Scientist: The target is the HECT domain of the rat E3 ubiquitin ligase TRIP12: PDHGYTHDSRAVKFLFEILSSFDNEQQRLFLQFVTGSPRLPVGGFRSLNPPLTIVRKTFESTENPDDFLPSVMTCVNYLKLPDYSSIEIMRDKLLIAAREGQQSFHLS

The starting binder is a nanobody: EVQLVESGGGVVQPGGSLRLSCAASGFTFGLYAMYWYRQAAGIERELIASIILSRITDYVDSVKGRFTISRDNSENTMYLQMNSLRAEDTGLYYCTAALLFRIAGVDDEPYDYWGQGTLVTVSS

A model of the two together, with the target as the first chain:
């Protein structure tokens, strides 16, 4: 089905550009957000099961993807990513979500 | 054609330094976490360093402070700077890649690739 992303989707390209520009703290916050773990695995990331999976977040026809945060399904390492209209919006929304997820993880 | 090609191995005296390189081709480098393993004669391969994304690194205790892993995603290359080398660092050093990211609904990239190894010998 053609309801998702491909390697050529603008959102996937935006995501990888953003992640490569993140500093160490931002990269750690992102991985914690997607995995739900306050710490990365000791001895290597090979034990991550399943791998992190990028999924297109879908919206009703009256909704603008730019208004929504990305969300996660940490039990399966899914990142549900809106098809944002610009890299700047995606960067801001990812950081907000990752920082808010850290606080929710702490309180939960 | 997927390739991971290690280079930079050689013979060095104790206390010396080497810089290993791993050139990757044939796959989307940014989707993978990258690792160095080493194998001494008669011993199983051991994970010695990892780099996730561009800045998240980890090391086995025996190399902390002496070895530095890095990667350049624009050059599809990973490095291992090895300083203060010791005889017990002798072994075959493997570059390896493990899939970090999938895209849902797309045919999977392979989960792992391994290089052939580059030999490091530390002897006086």

How does it sit?

Colleague: Every structure and outcome here is a computed prediction, with nothing measured in an assay. Numbering runs sequentially along each chain, without an antibody scheme. CDR3 pairs its backbone with target strand residues Leu52 and Ile54, while its Phe101 nestles among target Phe16, Leu19 and Phe30. CDR2 lies around target Gln27, CDR1 touches target Phe16, and binder Tyr35, Tyr37, Thr96, Ala98 and Asp112 surround target Arg46.

Scientist: With that as the parent, what does Arg102Leu in CDR3 do?

Colleague: Arg102 rests on target Pro51 and Thr53 and makes backbone hydrogen bonds to the strand. The variant ranks about level, so the parent stays. Leucine keeps those contacts, suggesting the charge matters little here.

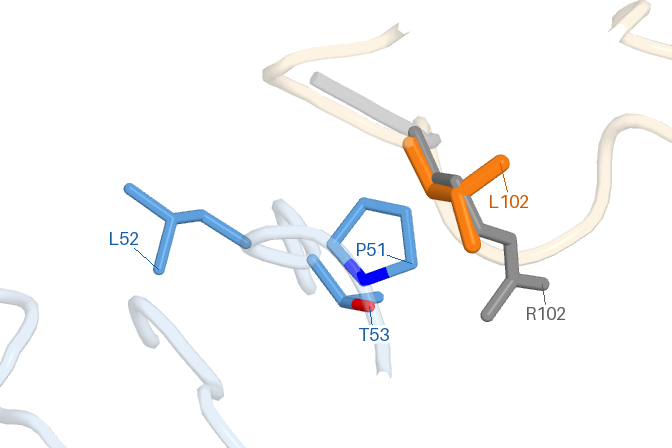
Arg102Leu beside target Pro51, Leu52 and Thr53, with the old side chain gray, the new orange and target residues blue. Each close-up shows one of several predicted models, with close polar atoms joined by dashes; only those that persist from model to model count as bonds in the text.

Scientist: And Arg55Phe in CDR2?

Colleague: Arg55 hydrogen-bonds to the backbone of target Phe22, and its own backbone bonds to target Asn24 and Gln27. The edit is predicted to impair binding. Phenylalanine lies against target Ser20, Ser21 and Phe22 without those bonds, probably a poor trade at this polar site.

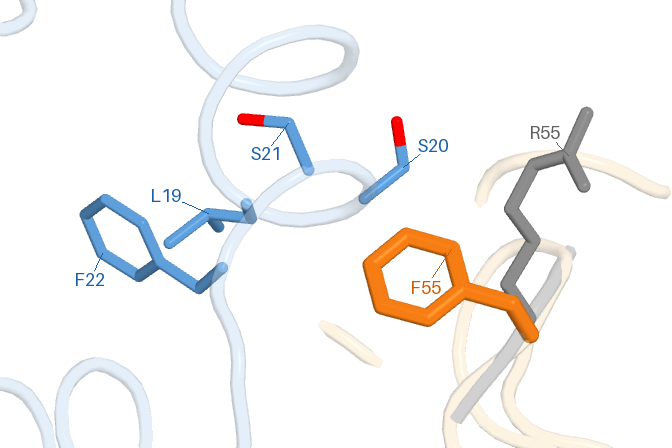
Arg55Phe near target Ser20, Ser21 and Phe22, with the old binder overlaid on the new pose.

Scientist: What about Ser54Asp in CDR2 with Leu100Pro in CDR3?

Colleague: Ser54 hydrogen-bonds to target Gln27; Leu100 touches target Phe45 and pairs backbones with target Leu52. Predicted affinity is far lower. Aspartate finds no steady partner, and proline touches target Phe16 and Phe45. Proline has no backbone NH, which could explain the lost strand pairing, though the edits aren't separated.

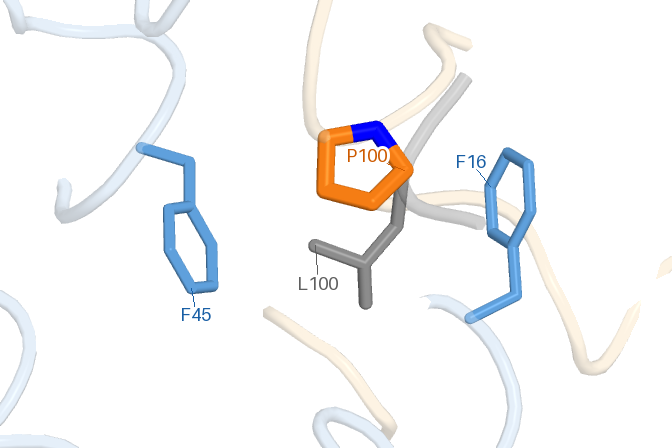
Leu100Pro near target Phe16 and Phe45, with the old binder overlaid on the new pose.

Scientist: How does Arg55Asn fare?

Colleague: It replaces the arginine lying along target Asp23, Asn24 and Gln27. Predicted affinity is essentially unchanged, and the parent stays. Asparagine keeps both backbone bonds to target Asn24 and Gln27 and adds a side-chain bond to Asn24, so that network may matter more than charge.

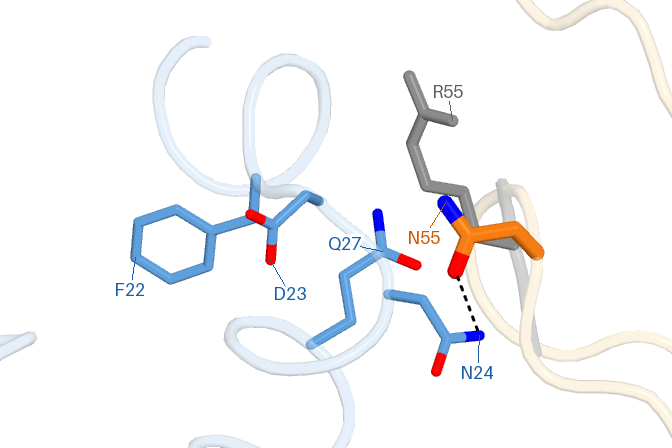
Arg55Asn beside target Phe22, Asp23, Asn24 and Gln27.

Scientist: And Ala97Gly with Ala98Gln in CDR3?

Colleague: Ala98 sits against target Arg46, which Ala97 only grazes. The pair is expected to hurt. Glutamine still meets Arg46, glycine has no stable contact, and the pose shifts. Crowding or a looser loop base could be responsible.

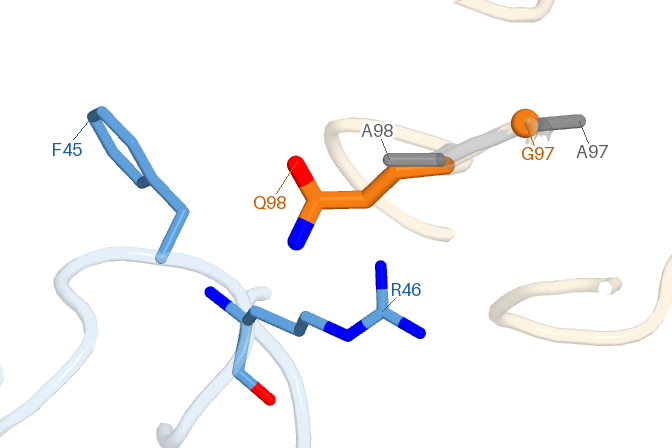
Ala97Gly and Ala98Gln near target Phe45 and Arg46, with the old binder overlaid on the new pose.

Scientist: What happens with Ser54Tyr and Ile103Gln?

Colleague: Ser54 bonds to target Gln27, while Ile103 in CDR3 contacts target Tyr5, His7 and Val12. This variant ranks far lower. No reliable pose emerges, so contacts can't explain the result.

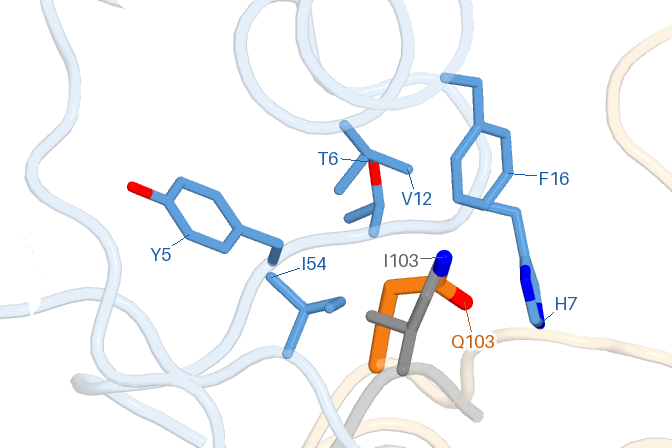
Ile103Gln with target Tyr5, His7, Val12 and their neighbours.

Scientist: What about Arg55Trp with Asp58Asn, both in CDR2?

Colleague: Arg55 holds the network around target Asn24; Asp58 just brushes target Val42 and Gly43. Predicted affinity is lower. Tryptophan leans on target Ser20, and asparagine has no lasting contact. As with phenylalanine, losing the hydrogen bonds at binder position 55 is a plausible cause.

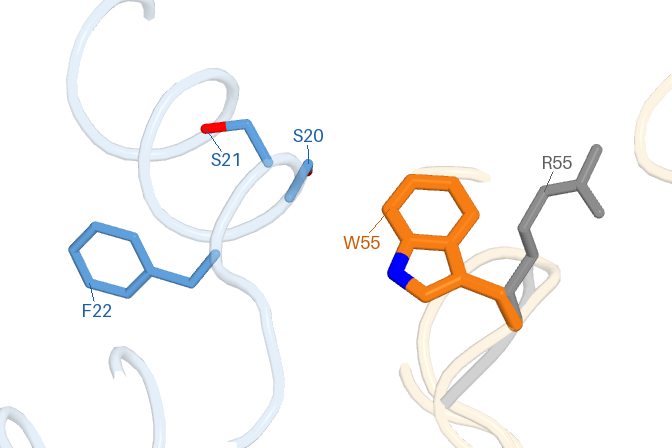
Arg55Trp near target Ser20, Ser21 and Phe22, with the old binder overlaid on the new pose.

Scientist: And Ile56Trp in CDR2 with Thr96Tyr in CDR3?

Colleague: Ile56 fits among target Gln27, Arg28, Leu31 and Leu40, and Thr96 hydrogen-bonds to target Arg46. Together the edits are predicted to impair binding. In a shifted pose, tryptophan bonds to target Gln27 and touches Phe45, while tyrosine bonds to target Ser47 instead of Arg46. Either ring may be too large for the original fit.

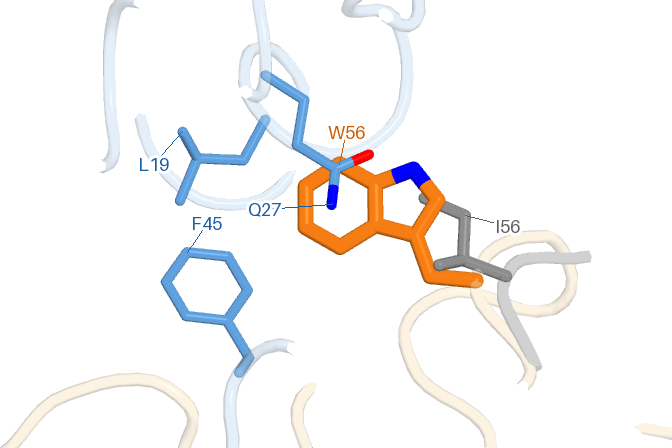
Ile56Trp near target Leu19, Gln27 and Phe45, with the old binder overlaid on the new pose.

Scientist: How about Ser54Asn with Leu100Ile?

Colleague: Ser54 bonds to target Gln27, and Leu100 pairs with target Leu52. The variant ranks lower. Both links disappear as the binder moves, with isoleucine now against target Phe16 and Leu19. Branching beside the backbone may suit this spot poorly, although the asparagine could also contribute.

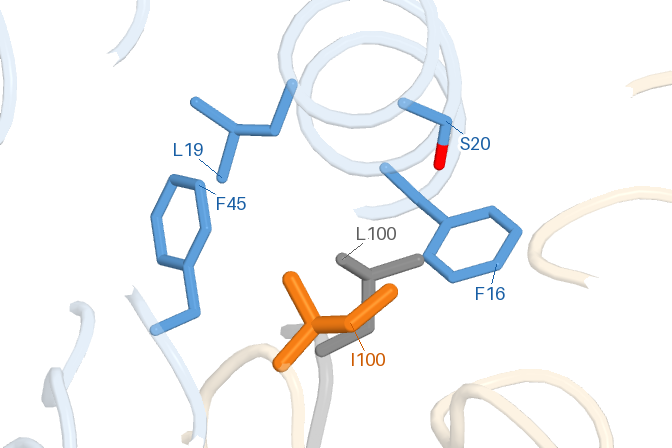
Leu100Ile near target Phe16, Leu19 and Phe45, with the old binder overlaid on the new pose.

Scientist: What does Thr28Tyr in CDR1 do?

Colleague: Thr28 has no consistent contact with the target. The edit is predicted to improve binding, and this variant becomes the parent. Tyrosine reaches target His7, which binder Val106 now touches too. The longer aromatic side chain probably spans a gap that threonine cannot.

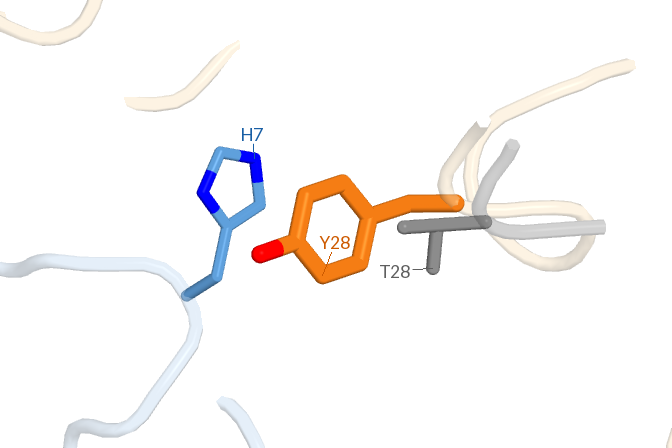
Thr28Tyr beside target His7.

Scientist: And Arg102Leu on this parent?

Colleague: Arg102 touches target Pro51 and pairs with the strand. Predicted affinity hardly moves, so the edit isn't kept. Leucine preserves both and adds contact with target Thr53, while binder Ile52 and Leu100 lose target Phe45. Gains and losses may cancel.

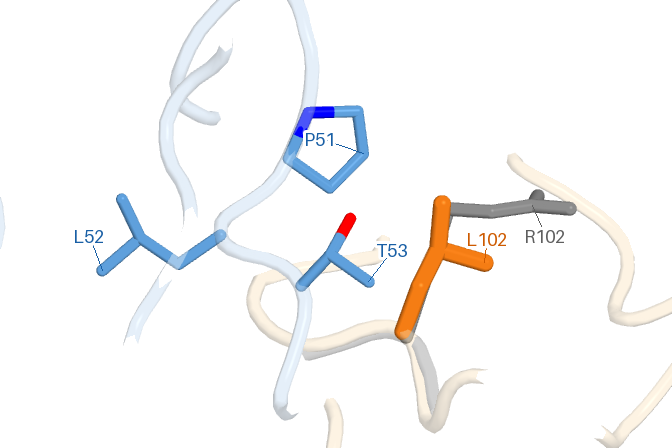
Arg102Leu beside target Pro51, Leu52 and Thr53.

Scientist: What about Val106Ala with Tyr111Asp in CDR3?

Colleague: Val106 lies against target His7, and Tyr111 against target Pro51. The pair is expected to help slightly, and both edits join the parent. Alanine only skims target Tyr5, Thr6 and His7, and aspartate has no steady partner. Elsewhere, binder Tyr37 bonds to target Arg46, and binder Ile103 trades target His7 for Ile54. Any benefit may be indirect, since the edited residues' contacts don't explain it.

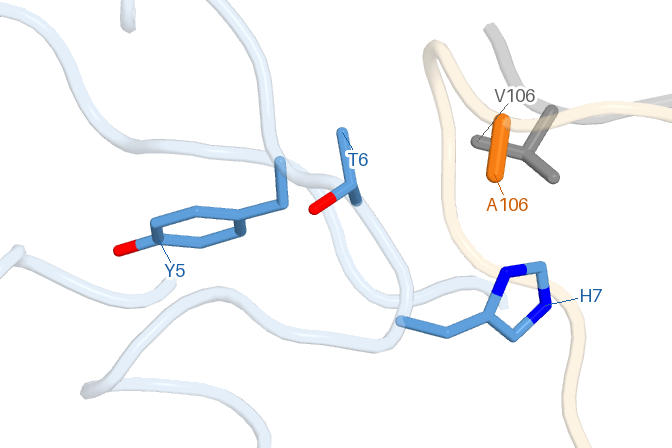
Val106Ala beside target Tyr5, Thr6 and His7.

Scientist: And Arg102Leu with those edits in place?

Colleague: Arg102 still touches target Pro51 and pairs with the strand. This time predicted affinity is far lower. Leucine makes the same local contacts as before, but the pose shifts: binder Tyr28 leaves target His7, and binder Tyr35 loses its bonds to the backbone of target Phe45 and Arg46. Perhaps the altered CDR3 tolerates leucine less well, though the local contacts don't show why.

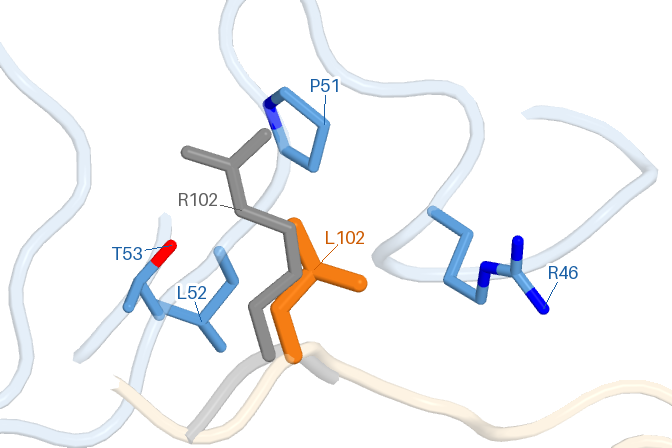
Arg102Leu with target Arg46, Pro51, Leu52 and Thr53.

Scientist: How do Arg55Thr and Ile56His fare?

Colleague: Arg55 bonds to target Phe22, Asn24 and Gln27, and Ile56 contacts target Gln27, Arg28 and Leu40. They are expected to hurt badly. Threonine scarcely reaches target Asn24, histidine bonds to Asn24 and Gln27, and the binder shifts. The new bonds apparently cannot replace the lost network and nonpolar packing.

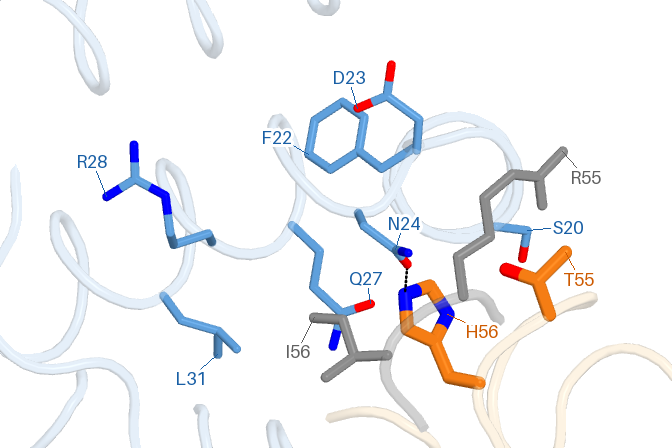
Arg55Thr and Ile56His near target Phe22, Asn24, Gln27 and Arg28.

Scientist: And Gly30Ile in CDR1 with Ser54Asp?

Colleague: Gly30 grazes target Phe16, and Ser54 bonds to target Gln27 through both backbone and side chain. The variant ranks slightly higher and becomes the parent. Isoleucine settles against Phe16, and aspartate keeps a bond to Gln27. Covering the aromatic ring may help, though neither edit is isolated. Aspartate's acceptance here hints that proline was the trouble in the earlier pairing.

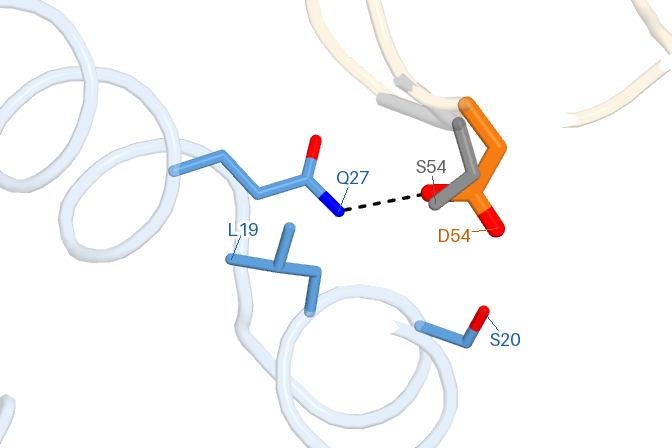
Ser54Asp near target Leu19, Ser20 and Gln27.

Scientist: Which design is best overall?

Colleague: The one carrying Thr28Tyr, Gly30Ile, Ser54Asp, Val106Ala and Tyr111Asp. It ranks far higher than the start, with a confidently predicted interface: EVQLVESGGGVVQPGGSLRLSCAASGFYFILYAMYWYRQAAGIERELIASIILDRITDYVDSVKGRFTISRDNSENTMYLQMNSLRAEDTGLYYCTAALLFRIAGADDEPDDYWGQGTLVTVSS

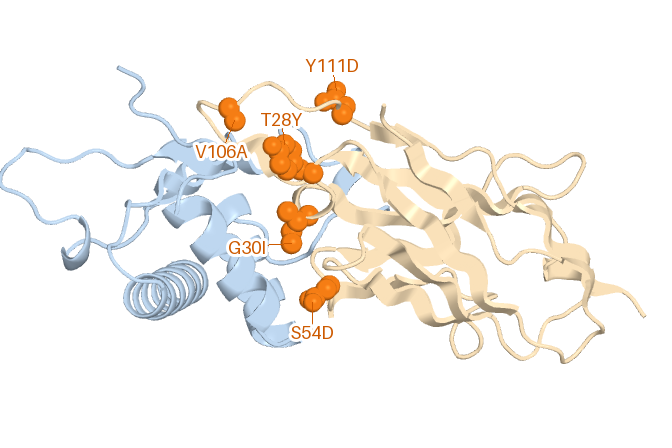
The final complex, with the target pale blue, the binder pale orange and side chains differing from the start as orange spheres.

Scientist: So what does this target want from a binder?

Colleague: The predictions favor a CDR3 whose backbone pairs with target Leu52 and Ile54, with hydrophobic side chains at binder Leu100, Phe101 and Ile103. Arginine is the safer choice at binder position 102, where tolerance of leucine depends on the parent. Around target Arg46, they favor binder Tyr35 for hydrogen bonds, compact Thr96 and Ala98, and Asp112 for a salt bridge.

In CDR2, they favor serine or aspartate at 54 bonding to target Gln27, arginine or asparagine at 55, and aliphatic Ile56. In CDR1, they favor tyrosine at 28 against target His7 and, more tentatively, isoleucine at 30 against target Phe16. They disfavor aromatics at binder position 55 and, judging only from paired edits, extra bulk at 56, 96 or 98, proline or isoleucine at 100, and tyrosine at 54 with glutamine at 103.